User: Which surface of the target does this nanobody cover? The target is a DUF1272 domain-containing protein from Pseudomonadota.

Target sequence: MLEMRTSCEHCAKALPMGSEEAVICSYECTFCTECAAGPLQGQCPNCRGELVRRPRRVPKDAVD

Starting nanobody: QVQLQESGGGLVQPGGSLRLSCAASGTSEHIARMGWYRQAPGKERELVASIFLSGMTDYAESVEGRFTISRDNVKNTLYLQMNSLKPEDTAMYYCRDFRYDSWGQGTQVTVSS

The two are predicted to dock like this:
């Protein structure tokens, strides 16, 4: 299951599961879009891989 | 889960040096930012230094130039080299894994003449 971290690992900005401002790497390290565009320059500071937009979590009962 | 164990604390005179270690275990992949926090009596726990797996670092202003964080990704060990120690550096020092939100039990650093 996709890990839904609720804060930016770089600046601690809140990233609730419905946020449009979260990006992740392939290991699901989580950052805000501001850190990704600024200090991180599009790369995860752990794995150096690409950062992509994290999907917003749709509640399970809304899926049915 | 990640288990963390700090060591290397002790009593030292002002101007002295100590090196803290934090051994991490319990996972085969440790893709995480790690850091050192400290808590002095009657104060809030504060971030001292952190390091990402790639080596990107951050330091509290009060320790910059005196403390150096490093990590050995083969041994899964985090280090804090503390130079030019001051009485205000006296605190319990904690290792933290930011991914699993894990903490060690702490190691005491006391700087006193």
């Amino acid at each position: 299951m996709l890990e839904m971290r609720t804060s930016c690992e770089h600046c601690a900005k809140a990233l609730p599961m419905g946020s449009e401002e979260a990006v992740i790497c392939s290991y699901e390290c989580t950052f805000c879009t501001e850190c990704a565009a600024g200090p991180l320059q599009g790369q995860c500071p752990n794995c150096r891989g690409e950062l992509v937009r994290r999907p917003r979590r749709v509640p399970k009962d809304a899926v049915d | 889960q990640v288990q963390l164990q700090e060591s290397g604390g002790g009593l030292v005179q002002p101007g002295g040096s100590l090196r803290l270690s934090c051994a991490a275990s319990g996972t085969s992949e440790h893709i995480a930012r790690m850091g050192w926090y400290r808590q002095a009596p009657g104060k809030e726990r504060e971030l001292v230094a952190s390091i990402f797996l790639s080596g990107m670092t951050d330091y509290a202003e009060s320790v910059e130039g005196r403390f150096t964080i490093s990590r050995d990704n083969v041994k899964n060990t985090l280090y804090l080299q503390m130079n030019s120690l001051k009485p205000e550096d006296t605190a319990m020092y904690y290792c933290r894994d930011f991914r699993y939100d894990s903490w060690g039990q702490g190691t005491q650093v006391t700087v006193s003449s």

Advisor: It covers the target's Pro45 to Arg48 loop, a patch formed by Glu9, His10, Phe31 and Leu40, and an area around Glu3, Arg5 and Tyr27. Numbering is sequential along each chain, without an antibody scheme. Every structure and outcome here comes from computational prediction, with no binding measured.

User: In the binder, Ile31 packs against target Tyr27 and Asn46, Phe52 against Glu9, His10, Phe31 and Pro45, and Leu53 against Asn46. What would you anticipate from I31Y+F52S+L53I?

Advisor: A large predicted decline, with no reliable binding arrangement. Losing the Phe52 ring may empty a central contact, but the three substitutions cannot be separated.

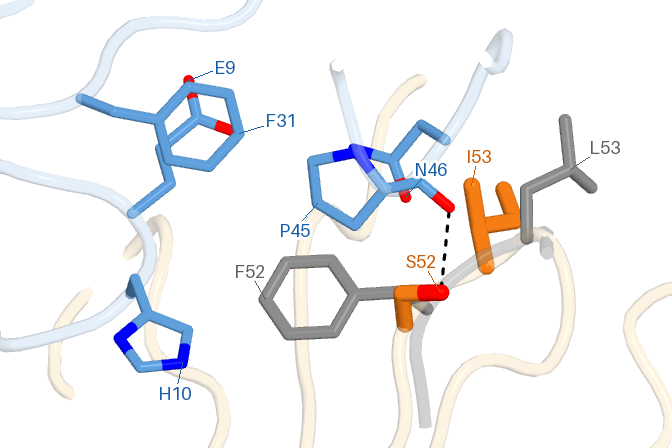
F52S and L53I near target His10, Phe31, Pro45 and Asn46, with old side chains gray, new ones orange and target residues blue. Here and below, any dashes link polar atoms that lie close in one sampled model; some don't hold up in repeat predictions, and the text doesn't count them.

User: Binder Arg33 hydrogen-bonds to the backbone of target Glu9 and His10, and Ser54 to that of Pro45. Would R33T+F52W+S54H, which also replaces that ring, be expected to raise or lower binding?

Advisor: Lower it sharply, most likely. No dependable complex emerges. Threonine may be too short to replace arginine, or the larger rings may crowd the interface.

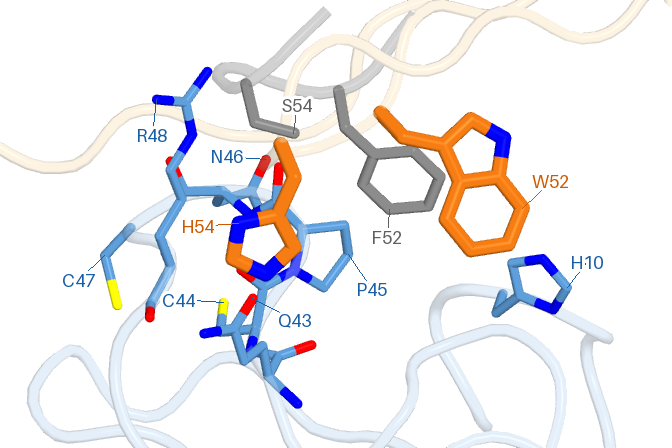
F52W and S54H overlaid on the earlier pose, near target His10, Pro45 and Arg48.

User: What does I31L+S54I+T57A do to predicted affinity? Binder Ile31 and Ser54 touch the target, while Thr57 has no stable contact.

Advisor: It greatly reduces predicted affinity. Leu31 loses its contacts, Ile54 packs against target Pro45, Asn46 and Arg48, and Ala57 stays clear. Binder Arg99 gains a salt bridge to Glu9. These contacts do not identify the cause.

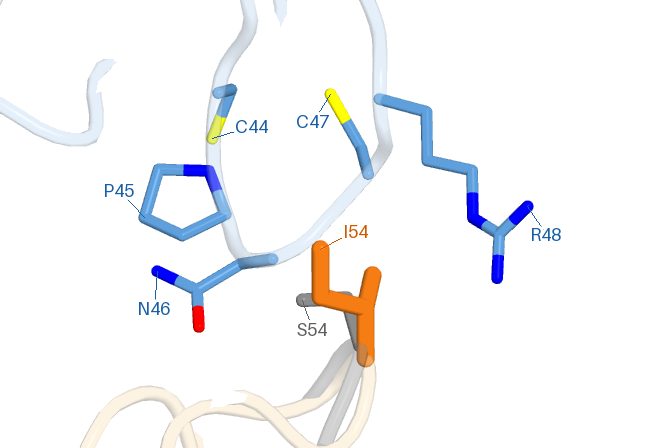
S54I beside target Pro45, Asn46 and Arg48.

User: Binder Arg99 forms a salt bridge with target Glu3 and hydrogen-bonds to Arg5 and Tyr27. Is replacing it along with Ile31 and Phe52, in I31M+F52R+R99Q, harmful or helpful?

Advisor: Very harmful, apparently, as the model finds no convincing placement. A charged residue may suit the ring's largely nonpolar seat poorly, though the other substitutions could contribute.

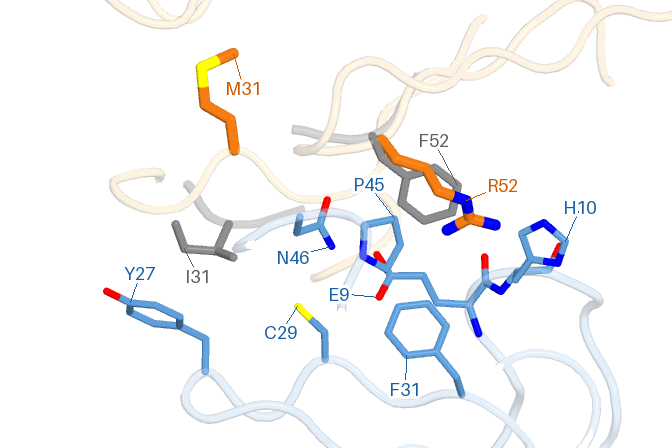
F52R and I31M overlaid on the earlier pose, near target Tyr27, Phe31 and Pro45.

User: What would you anticipate from A32F+L53R+S54L? Binder Ala32 grazes target Asn46, Leu53 packs against it, and Ser54 meets Pro45 and Arg48.

Advisor: A predicted improvement, making this candidate the current lead. Phe32 reaches target Tyr27 and Cys29, Arg53 keeps the packing and backbone hydrogen bond with Asn46, and Leu54 lies against Pro45, Asn46 and Arg48. Binder Ile31 loses Asn46. More buried nonpolar surface plausibly helps, but the credit belongs to the set.

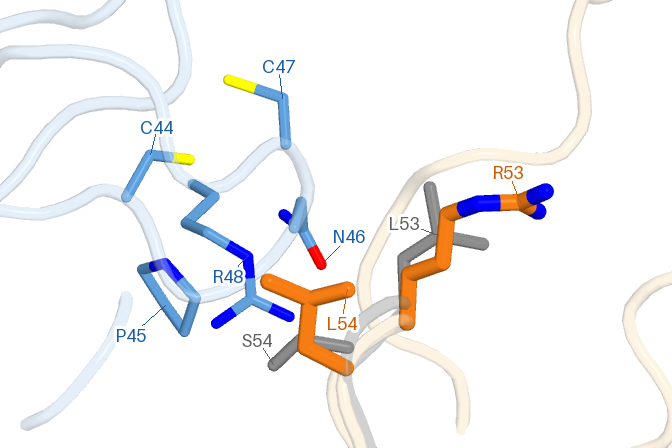
S54L and L53R beside target Pro45, Asn46 and Arg48.

User: Binder Arg99 now has a salt bridge to target Glu28 and hydrogen bonds to Tyr27 and Arg5, whose positive charge is close. Is R99L predicted to raise or lower binding?

Advisor: Lower it greatly, the model suggests, leaving no trustworthy pose. Leucine removes the like charge but cannot make side-chain polar contacts, which this lead may depend on.

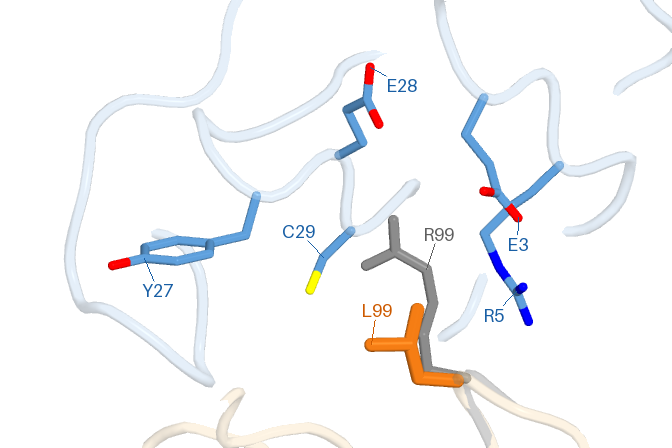
R99L overlaid on the earlier pose, near target Arg5, Tyr27 and Glu28.

User: Binder Phe32 rests on target Tyr27 and Cys29, Leu54 on the Pro45 loop, and Phe98's backbone bonds to Arg5. What does F32P+L54F+F98W do to modelled affinity?

Advisor: It is predicted to cut it severely, with no settled complex. Proline removes a ring contact and may distort CDR1, while the bulkier replacements may fit badly.

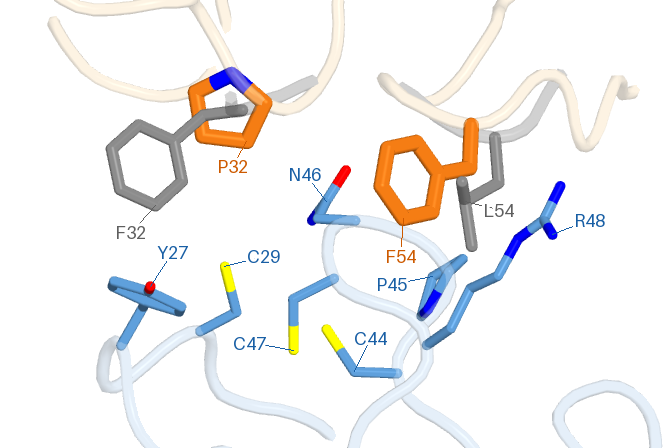
L54F and F32P near target Tyr27, Cys29 and Pro45.

User: Is R53L+L54I+Y100H harmful or helpful? Binder Arg53 and Leu54 both contact target Asn46, and Tyr100 makes no lasting contact.

Advisor: Harmful, according to the prediction. Leu53 and Ile54 keep the same partners, His100 remains uninvolved, and binder Met56 adds Pro45. The contacts leave the decline unexplained.

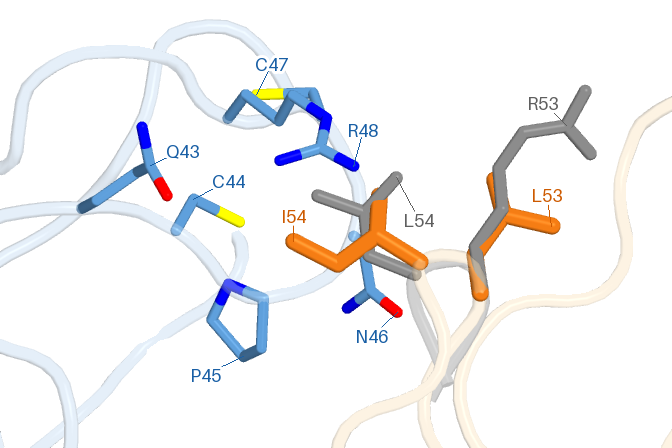
L54I and R53L beside target Pro45, Asn46 and Arg48.

User: What about F32V+L54V+F98W, at the binder positions facing target Tyr27, Pro45 and Arg5, respectively?

Advisor: A large decline is expected. Val32 only brushes target Asn46, while Val54 and Trp98 retain their contacts. Binder Met56 trades Leu40 for Pro45, and Arg99 stops packing against Arg5. Lost coverage of Tyr27 and Cys29 is one plausible cause.

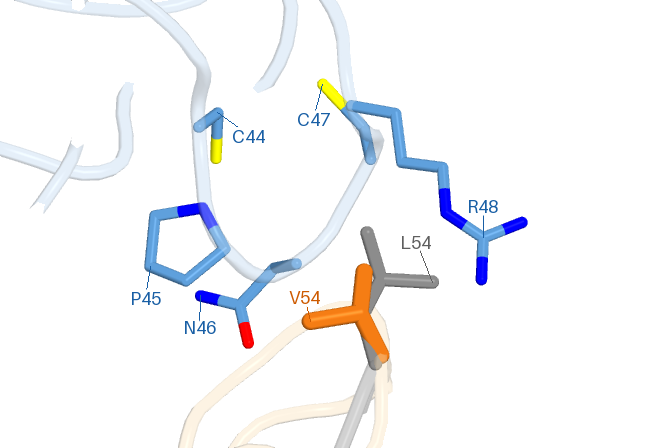
L54V beside target Pro45, Asn46 and Arg48.

User: Binder Leu54 packs against target Pro45, Asn46 and Arg48. Would L54R alone be expected to raise or lower binding?

Advisor: Lower it, most likely. Arg54 keeps the backbone hydrogen bond to Pro45, but packing against Arg48 gives way to two neighboring positive charges, which probably repel.

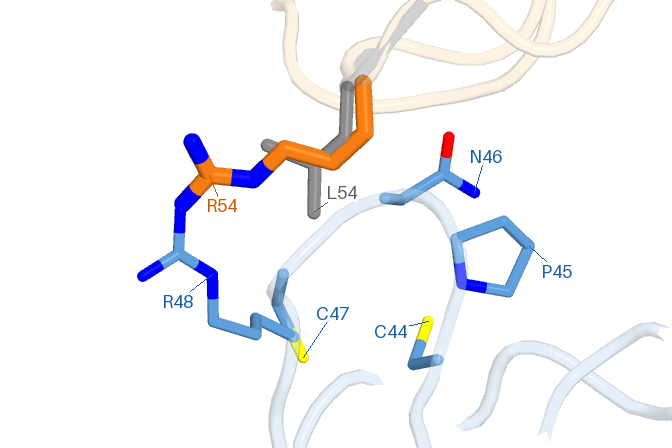
L54R near target Pro45, Asn46 and Arg48.

User: Binder Ile31 now packs only against target Tyr27. What does I31L do to computed affinity?

Advisor: It raises predicted affinity, and this becomes the current lead. Leu31 has no persistent target contact, so the contacts offer no explanation. An effect on CDR1's shape is conceivable.

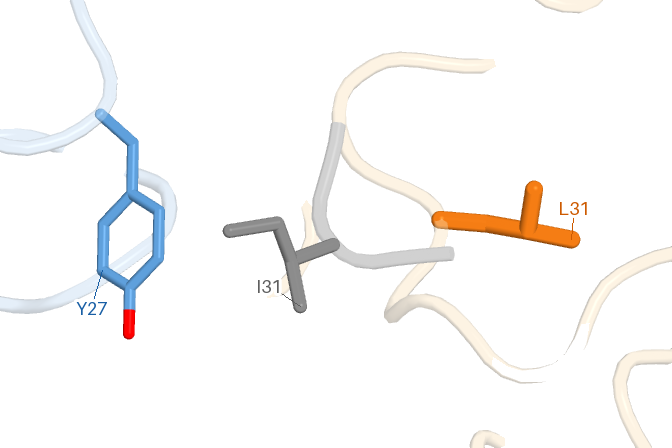
I31L near target Tyr27.

User: Binder Arg53 packs against target Asn46 and bonds to it through its backbone. Is R53S harmful or helpful?

Advisor: Very harmful in the model. Ser53 keeps both contacts and even adds a hydrogen bond to Asn46. Arginine's length or charge may matter in a way these contacts miss.

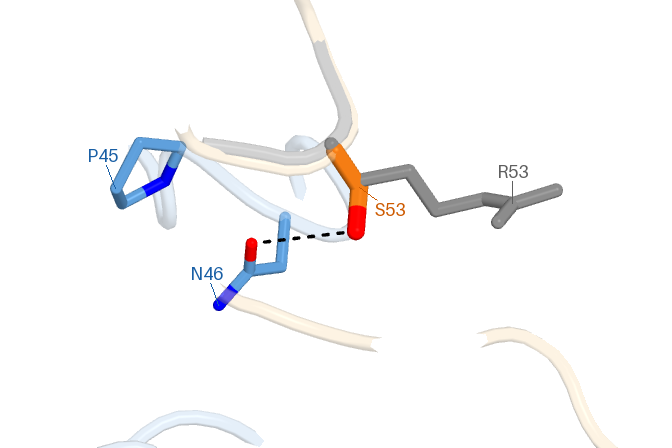
R53S beside target Pro45 and Asn46.

User: Binder Phe52 currently sits against target His10, Phe31, Pro45 and Asn46. What would you anticipate from F52Y?

Advisor: A predicted decline. Tyr52 hydrogen-bonds to His10 but loses Asn46. Elsewhere, binder Met56 reaches Pro39 and Arg99 gains a backbone bond to Arg5. Accommodating the hydroxyl may cost more than its hydrogen bond returns.

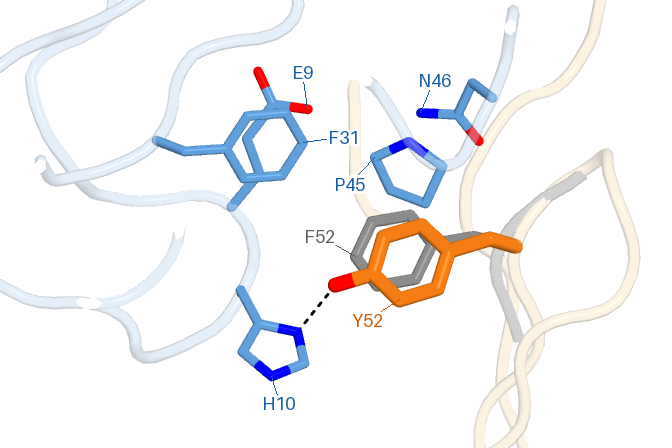
F52Y among target His10, Phe31, Pro45 and Asn46.

User: Binder Phe32 contacts target Tyr27, Cys29 and Asn46, Leu54 spans Pro45 to Arg48, and Arg99 meets Arg5 and Tyr27. Would F32Y+L54H+R99Q be expected to raise or lower binding?

Advisor: Lower it substantially, by prediction, with no credible docking. Added polarity at two packing positions could be responsible, though no substitution is isolated.

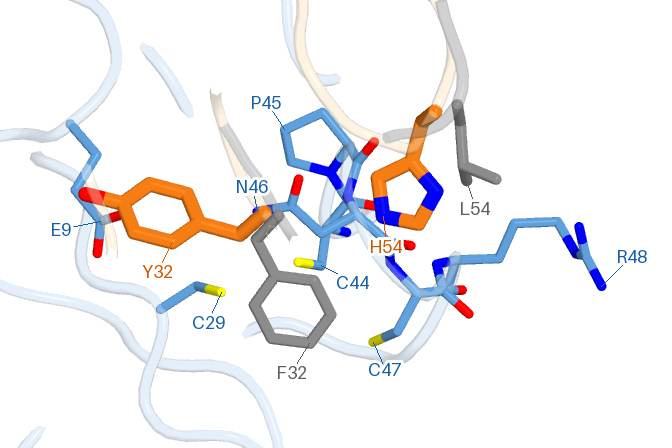
L54H and F32Y overlaid on the earlier pose, near target Cys29, Pro45 and Asn46.

User: Binder Thr57, Asp58 and Tyr100 have no regular contact with the target. What does T57P+D58V+Y100R do to predicted affinity?

Advisor: It raises computed affinity, so the current lead takes all three. Val58 just brushes target His10, Pro57 and Arg100 stay clear, and Leu54 loses Cys47. The benefit may be indirect, perhaps through loop stiffness or a more positive overall charge.

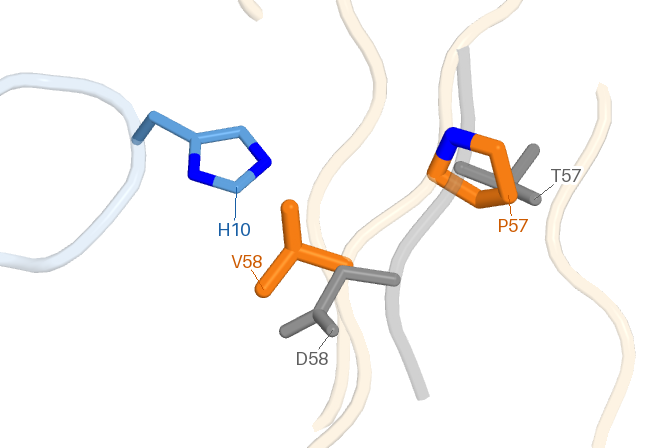
D58V and T57P near target His10.

User: Binder Arg99 lies against target Arg5 and bonds to Tyr27's backbone, now without a salt bridge. Is R99T harmful or helpful?

Advisor: Neither, apparently: predicted binding is about the same, and the current lead keeps arginine. Thr99 only grazes Arg5. Relief from charge repulsion may offset the lost contacts.

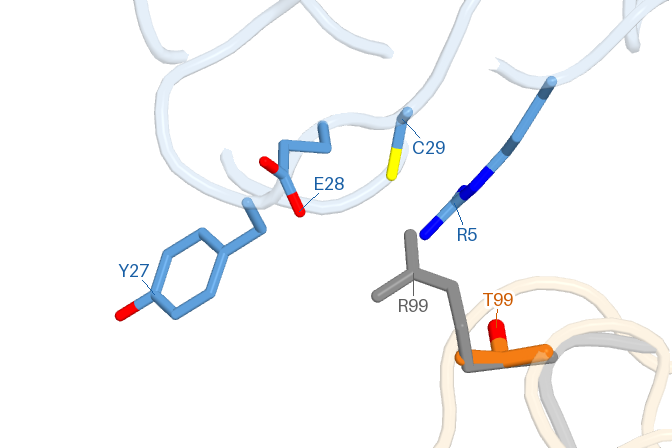
R99T near target Arg5, Tyr27 and Glu28.

User: Binder Arg33 bonds to target Glu9's backbone, Arg53 holds Asn46, and Arg99 meets Arg5 and Tyr27. What would you anticipate from R33F+R53K+R99G?

Advisor: A steep predicted decline. Phe33 only skims Glu9 and Asn46, Lys53 preserves its contacts, and Gly99 disengages. Binder His30, Leu54 and Met56 pick up Tyr27, Cys47 and Pro39, respectively. Losing Arg33's hydrogen bond may contribute, as may glycine's flexibility.

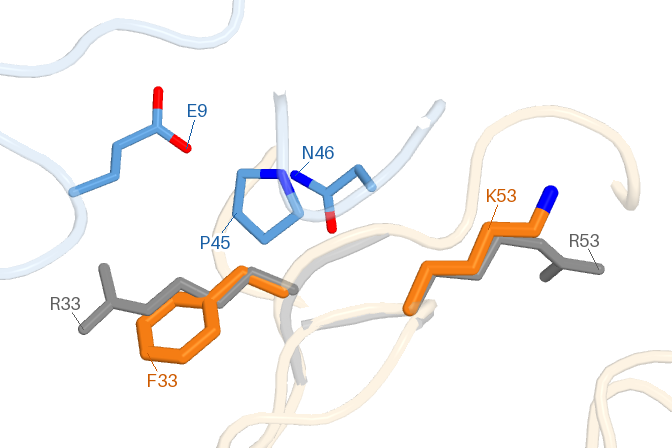
R53K and R33F near target Glu9, Pro45 and Asn46.

User: Binder Phe32 covers target Tyr27, Cys29 and Asn46, Val58 grazes His10, and Arg99 is as before. Is F32A+V58S+R99W predicted to raise or lower binding?

Advisor: Lower it considerably, most likely. Ala32 retains only Asn46, and Ser58 loses His10. Trp99 spreads over target Glu3, Arg5, Glu28 and Cys29, while binder His30 gains Tyr27 and Leu54 gains Cys47. These additions may fail to replace the Phe32 ring.

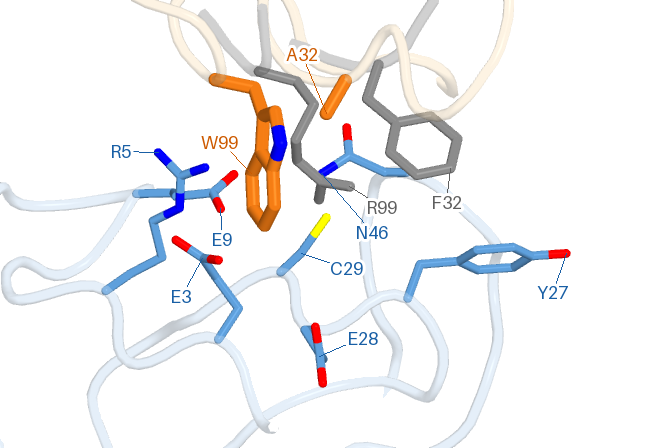
R99W and F32A near target Arg5, Tyr27, Glu28 and Cys29.

User: Which candidate is best overall?

Advisor: The one carrying I31L+A32F+L53R+S54L+T57P+D58V+Y100R. It is predicted to bind far better than the starting nanobody, with a confidently modelled interface.

Final sequence: QVQLQESGGGLVQPGGSLRLSCAASGTSEHLFRMGWYRQAPGKERELVASIFRLGMPVYAESVEGRFTISRDNVKNTLYLQMNSLKPEDTAMYYCRDFRRDSWGQGTQVTVSS

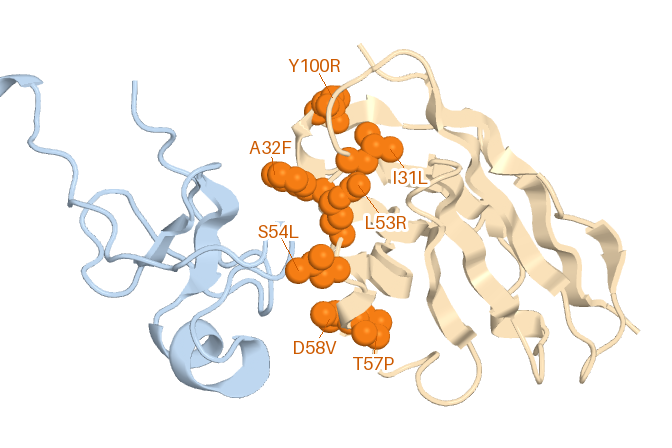
The final complex, with the target pale blue, the binder pale orange and side chains differing from the start as orange spheres.

User: What does this target want from a binder?

Advisor: The predictions favor an interface centered on CDR2. At binder position 52, they favor phenylalanine against target Glu9, His10, Phe31, Pro45 and Asn46. Beside it, they prefer arginine at 53 against Asn46, and leucine at 54, which bonds backbone to backbone with Pro45 and packs against Arg48. Binder Met56 covers target Leu40, though it is never varied.

In CDR1, they favor phenylalanine at 32 over target Tyr27 and Cys29, and arginine at 33 reaching Glu9's backbone, although both preferences rest on combined substitutions. Leucine at 31 and the trio of Pro57, Val58 and Arg100 help with little direct contact. Binder position 99, facing target Arg5, accepts arginine or threonine in the final design, whereas leucine fares badly in an earlier lead.

The predictions argue against tyrosine at 52, serine at 53, a positive charge at 54 and, less certainly, a small residue at 32. They also caution against judging a substitution by added hydrogen bonds, since both F52Y and R53S gain one while weakening predicted binding.